Engineer: The target is the bacterial 3-deoxy-D-manno-octulosonate 8-phosphate phosphatase KdsC: MATVVTNFSARLLLRAQGIRVVFFDVDGVLTDGSLYFTDQGEAIKRFNTLDGHGLKLLQRVGIVPAVITGRDSKPLRLRLAALGIEHVHYGTEDKRPAAEQTLKALGLTWNQAAGMGDDWPDLSVMQRCALACAPCNAHAEVKTIAHYITGARGGEGAVREFCDVLLTASGRYEALLQEHR

The starting design is a 72-residue minibinder: SIYRELRSELASLEDFLAFAEARAEFFREAREKGELSGRLAERQRELLRAVEEAAREEGSEELREFLRRVRR

How does it sit?

Analyst: Three binder helices meet the target's helix around A10 to R15 and the loop after it. The structures and binding outcomes here all come from computer models, not measurements.

On binder helix 1, I2 touches target L14, L6 touches target R15, and E5 and E9 form salt bridges to target R11, with E9 also reaching R15. On helix 2, R23 hydrogen-bonds to the target backbone at L14, R15, Q17 and N111, while F19 rests on target R15, and F26 and F27 on target Q17. On helix 3, R43 hydrogen-bonds to target Q17 and the backbone of T168 and A169.

Engineer: What does R39L on helix 3 do?

Analyst: It is expected to leave affinity about the same. The arginine only grazes target T6, whereas leucine settles against target L13. Elsewhere the binder adds some packing, but E5 loses its salt bridge and R43 its hydrogen bond to target Q17, so gains and losses may cancel. The starting design stays.

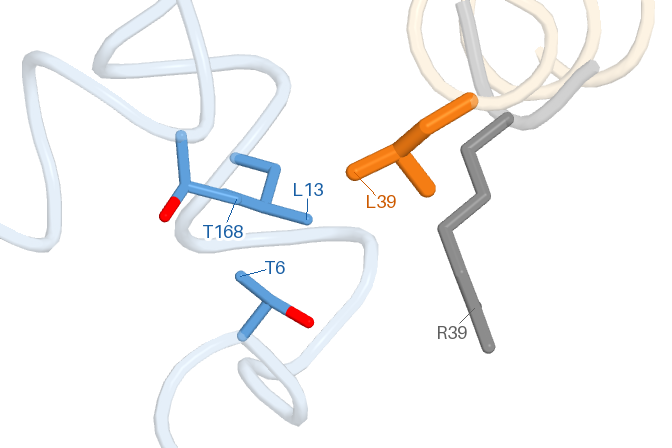
R39L near target T6, L13 and T168, with the old side chain gray, the new one orange and target residues blue. In every panel, a dashed line is a polar contact in that particular model; the text follows the consensus of the predictions, so the two can differ.

Engineer: And E5Y/E9P/F19Y, across helices 1 and 2?

Analyst: That is expected to reduce affinity sharply, and the binder has no reliable placement. Both glutamates that pair with the target's arginines disappear, proline may disrupt helix 1, and the ring against target R15 gains a hydroxyl. Any of these could contribute.

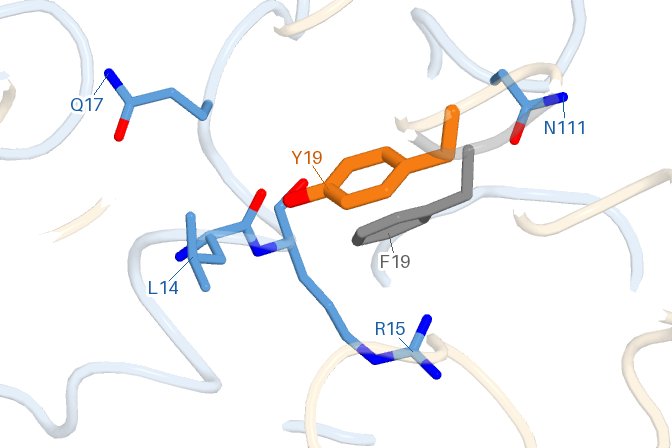
F19Y overlaid on the earlier design's pose, with target L14, R15, Q17 and N111.

Engineer: How about A18D/A22S/R43M, on helices 2 and 3?

Analyst: Together they are expected to enhance affinity greatly, making this the best design so far. Binder M43 gives up the arginine's hydrogen bonds but lies against target A10 and L14 as well as L13 and Q17. A flexible, nonpolar chain plausibly suits that largely hydrophobic patch. Binder S22 meets target N111 more fully than alanine does, while position 18 still only brushes it. No single swap can take the credit, and all three carry forward.

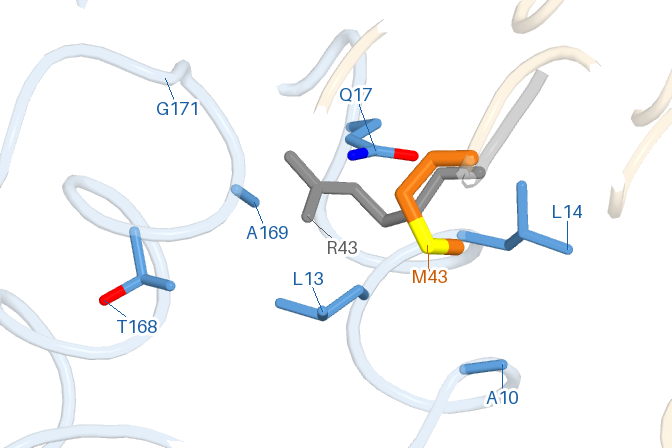
R43M among target A10, L13, L14, Q17, T168 and A169.

Engineer: What happens with E9Y/R23N/Q44A, one swap on each helix?

Analyst: A large reduction in affinity is expected, with no dependable pose. Binder Q44 has no steady contact to lose, so the likelier causes are removing E9's salt bridges and replacing R23 with an asparagine that may be too short to reach the target backbone.

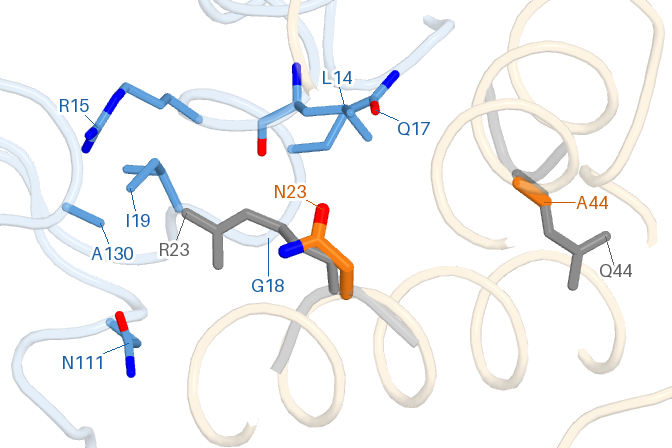
R23N/Q44A overlaid on the earlier design's pose, with target L14, R15, Q17 and N111.

Engineer: What about A54M on helix 3?

Analyst: It is expected to reduce affinity greatly. Binder A54 makes no steady contact with the target, yet with methionine the complex becomes uncertain. The contacts don't explain this, though a larger side chain might disturb the binder's own packing.

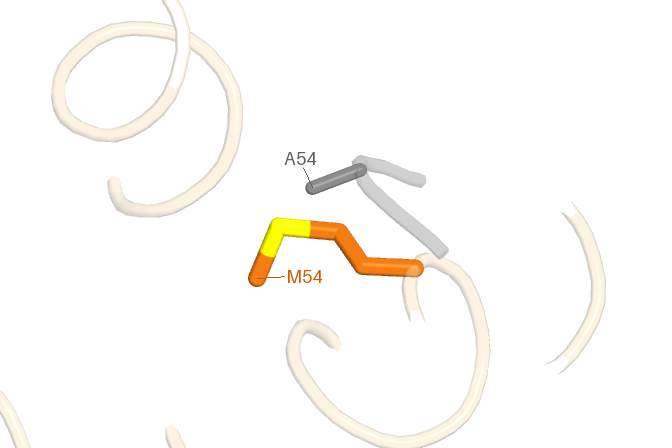
A54M, with no target residue close enough to draw.

Engineer: How does R39L fare now, on top of A18D/A22S/R43M?

Analyst: Here it is expected to enhance affinity, and it joins the best design so far. Leucine rests on target T168, which the arginine only skims. Neighboring binder L40 gains contact with target S170, although binder E9 loses its packing against target R15. The same swap is neutral in the starting design, so its value seems to depend on its surroundings, perhaps on M43 one helical turn away.

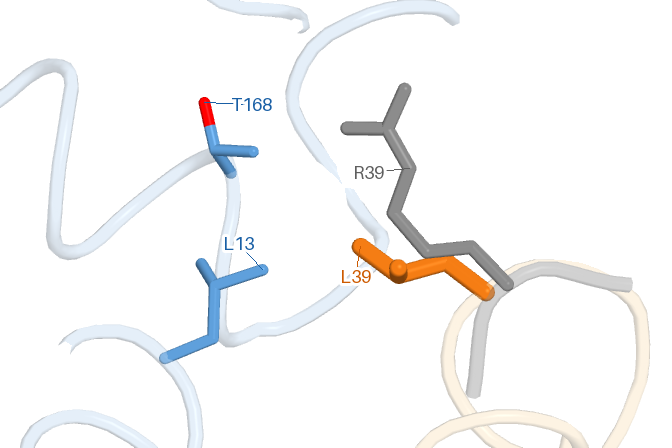
R39L beside target L13 and T168.

Engineer: And R49E, further along helix 3?

Analyst: Expected affinity is much reduced. Neither side chain holds a steady target contact, but the interface shifts. Binder E9 loses its salt bridge to target R11 and binder F26 leaves target G18, while helix 1 finds new contacts with target L14, R15 and H147. The charge reversal presumably acts indirectly.

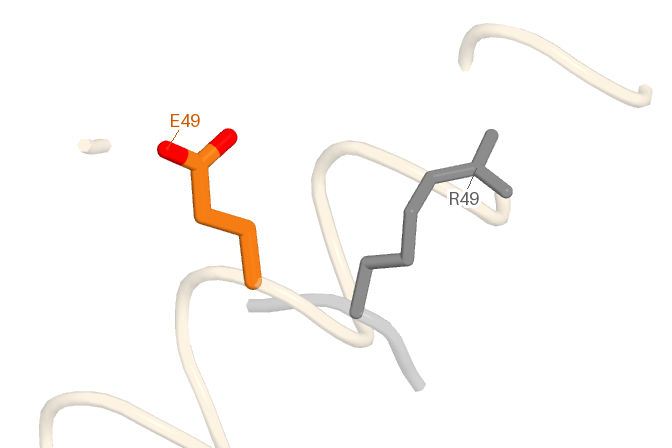
R49E, with no target residue near enough to show.

Engineer: What comes of D18Y/L40V, on helices 2 and 3?

Analyst: The pair is expected to reduce affinity substantially. Binder Y18 makes fuller contact with target N111 than the aspartate does, but V40 loses leucine's contacts with target S170 and G171. Valine is shorter and less suited to a helix, which may matter, though the tyrosine could also contribute.

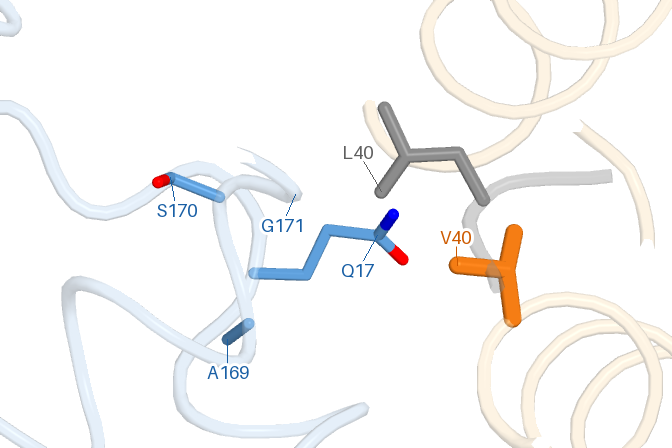
L40V with target Q17, A169, S170 and G171.

Engineer: What does I2L do at the start of helix 1?

Analyst: It is expected to reduce affinity strongly. The side chain moves from target A10 to R11 and L14. New polar contacts appear elsewhere, but binder E9 loses its salt bridge to target R11, and binder L39 leaves target T168. Even a change in branching seems able to rearrange the interface.

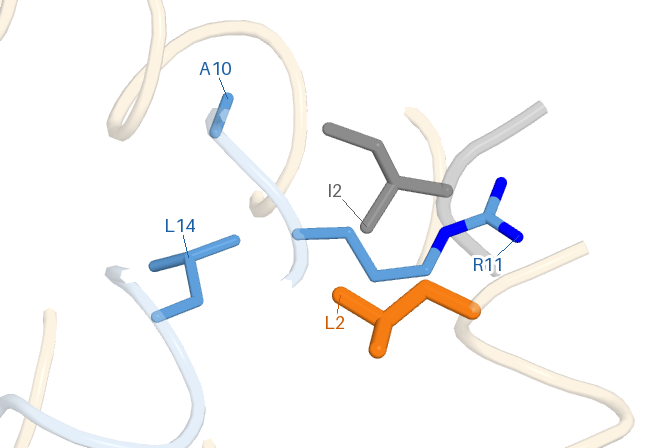
I2L beside target A10, R11 and L14.

Engineer: And R23I/F26M, both on helix 2?

Analyst: A steep reduction in affinity is expected, and the pose is unreliable. Isoleucine cannot make binder R23's side-chain hydrogen bonds, and methionine replaces the flat ring lying on target Q17, G18 and S170. This design cannot separate the two effects.

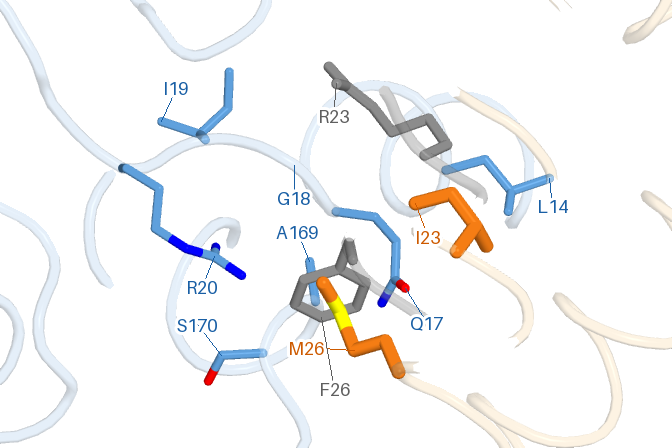
R23I/F26M with target L14, Q17, G18, I19 and S170.

Engineer: What about R23Q alone?

Analyst: That swap is expected to reduce affinity greatly by itself, leaving no trustworthy placement. Arginine's long, charged side chain can donate hydrogen bonds to several backbone carbonyls at once, and here it reaches target L14, R15, Q17 and N111. Glutamine is also polar, but it is shorter and neutral, and probably cannot span that set.

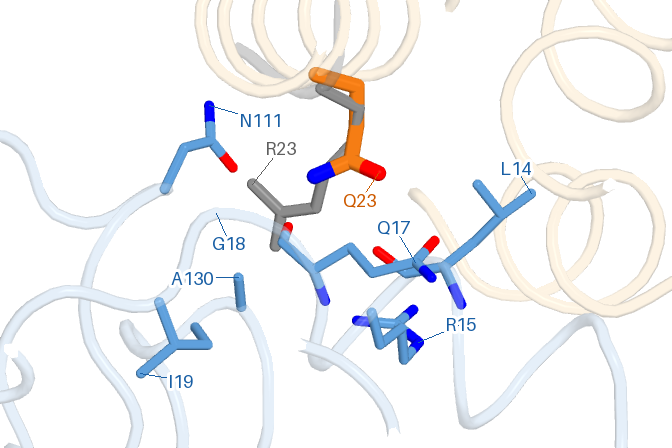
R23Q overlaid on the earlier design's pose, with target L14, R15, Q17 and N111.

Engineer: How does E9R/R23Y/E35S come out?

Analyst: Its expected affinity is heavily reduced, with no settled pose. Binder position 9 turns positive beside target R11 and R15, and tyrosine is unlikely to reproduce binder R23's hydrogen bonds. E35, in a binder loop, has no steady target contact, so it is the less obvious suspect.

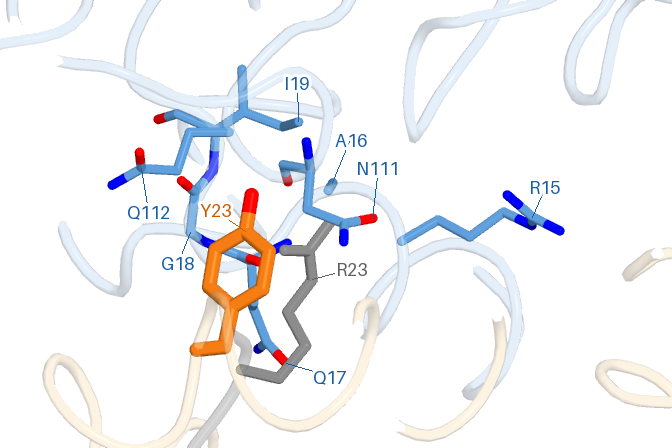
R23Y overlaid on the earlier design's pose, with target R15, Q17, G18 and N111.

Engineer: And F26N/M43F, on helices 2 and 3?

Analyst: These are expected to reduce affinity by a wide margin, and the binder's position becomes uncertain. A small polar asparagine replaces the ring against target Q17, G18 and S170. Rigid phenylalanine may also fit poorly where methionine bends among target A10, L13, L14 and Q17. Either swap could be responsible.

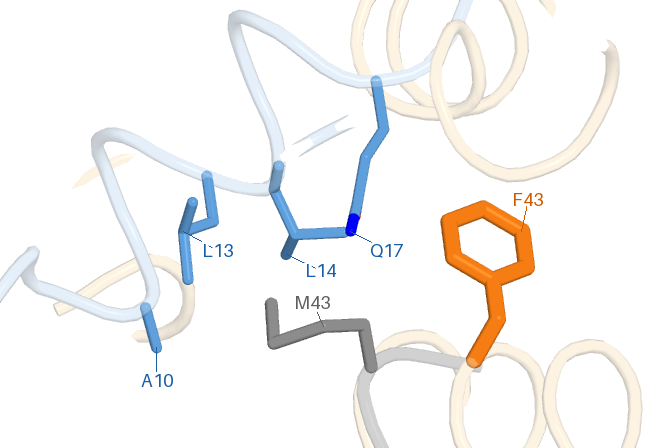
M43F overlaid on the earlier design's pose, with target A10, L13, L14 and Q17.

Engineer: What about I2L/L47F, on helices 1 and 3?

Analyst: This pair is expected to enhance affinity, and both swaps enter the best design so far. Binder F47 presses on target L14, which the leucine hardly reaches, while binder L2 keeps the contact with target A10 and adds R11. Since I2L alone does much worse in the same background, L47F makes the difference here, plausibly by covering more hydrophobic surface. Whether it would help without I2L is unknown.

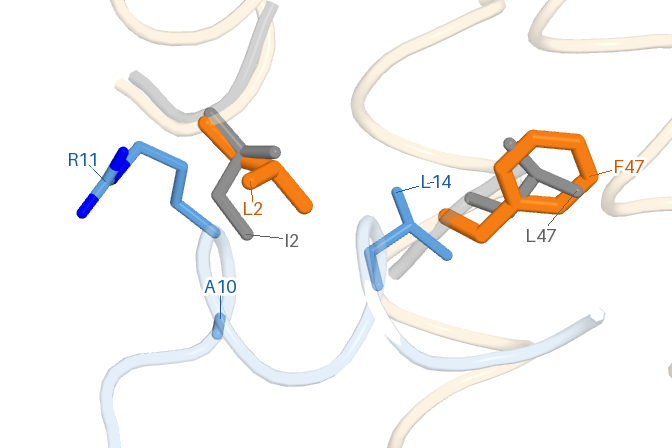
I2L/L47F with target A10, R11 and L14.

Engineer: What does E9L do on helix 1?

Analyst: It is expected to reduce affinity drastically, and no reliable complex emerges. Leucine could still offer packing, but it cannot form glutamate's salt bridges to target R11 and R15. As a lone swap, it suggests that the negative charge matters here.

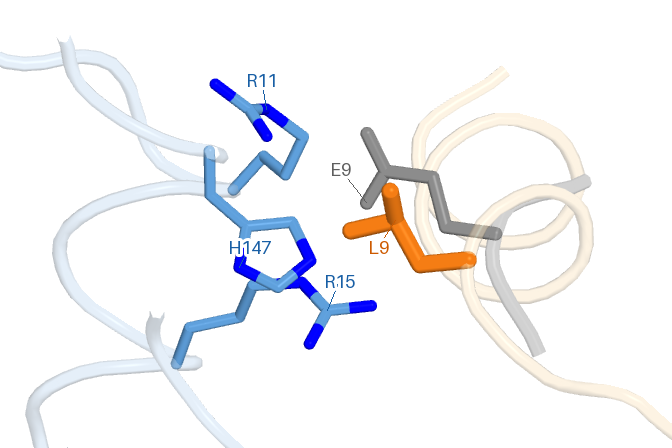
E9L overlaid on the earlier design's pose, with target R11, R15 and H147.

Engineer: And E9R/F27Y, on helices 1 and 2?

Analyst: Affinity is expected to be greatly reduced. Binder R9 turns from the target's arginines toward I145 and H147, hydrogen-bonding to the I145 backbone. Binder Y27 adds a hydrogen bond to target Q17 but loses phenylalanine's contact with target L14. The new bonds, including a salt bridge from binder E5 to target R11, apparently don't repay the losses.

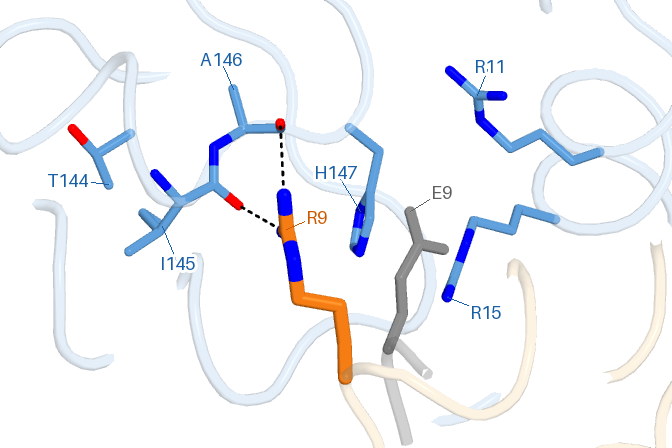
E9R with target R11, R15, I145 and H147.

Engineer: How about F26M/K33R on helix 2?

Analyst: They are expected to reduce affinity sharply, with no dependable pose. Binder K33 has no steady target contact and the swap keeps its charge. Losing the F26 ring from target Q17 and G18 is therefore the likelier cause, though no design isolates it.

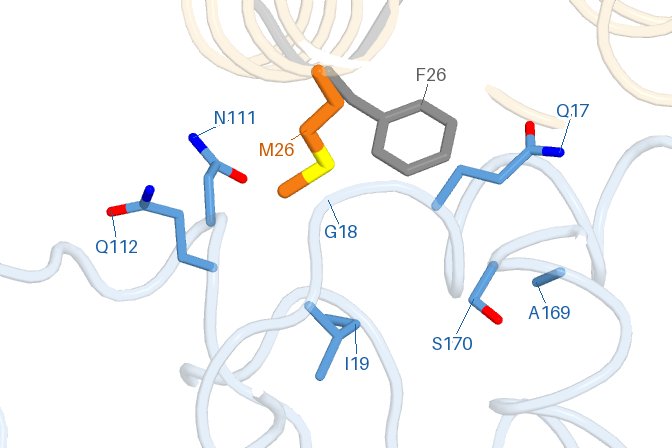
F26M overlaid on the earlier design's pose, with target Q17, G18, I19 and S170.

Engineer: Which design is best overall?

Analyst: The one carrying I2L/A18D/A22S/R39L/R43M/L47F. Together these swaps are expected to enhance affinity greatly over the start, and the interface is modeled with confidence.

Its sequence is: SLYRELRSELASLEDFLDFAESRAEFFREAREKGELSGLLAEMQREFLRAVEEAAREEGSEELREFLRRVRR

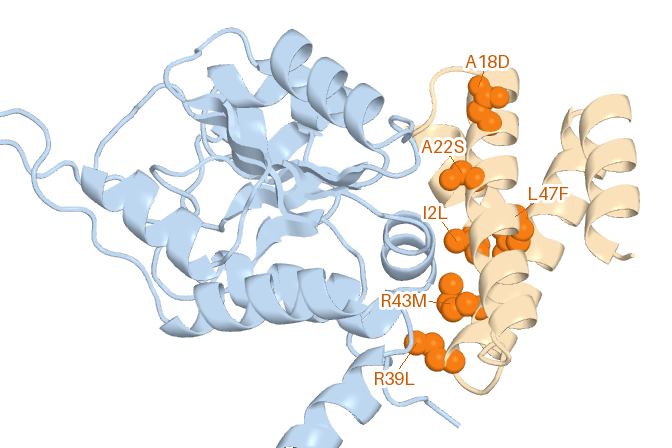
The whole final complex, with the target pale blue, the binder pale orange and side chains that differ from the start as orange spheres.

Engineer: So what does this target want from a binder?

Analyst: The predictions favor two polar anchors on the binder: glutamate at 9, pairing with target R11 and R15, and arginine at 23, bonding to the target backbone at L14, R15, Q17 and N111. Every design that replaces either has much lower predicted affinity, including a lone swap at each.

Around the anchors, they favor mostly nonpolar packing. Binder phenylalanines at 19, 27 and 47 gather around target L14, and another at 26 covers target Q17 and G18. Flexible methionine at 43 lies across target A10, L13, L14 and Q17, leucines at 39 and 40 reach target T168, S170 and G171, and a small serine at 22 meets target N111. Most of these preferences rest on contacts and combined swaps, so they are less certain than the anchors.

The predictions argue against neutralizing or reversing the anchors' charges and, more tentatively, against removing the binder's ring at 26, shortening 40 or putting a ring at 43. Leucine at 2 is favored only alongside F47. Positions away from the interface also need care, since R49E and A54M each sharply reduce expected affinity.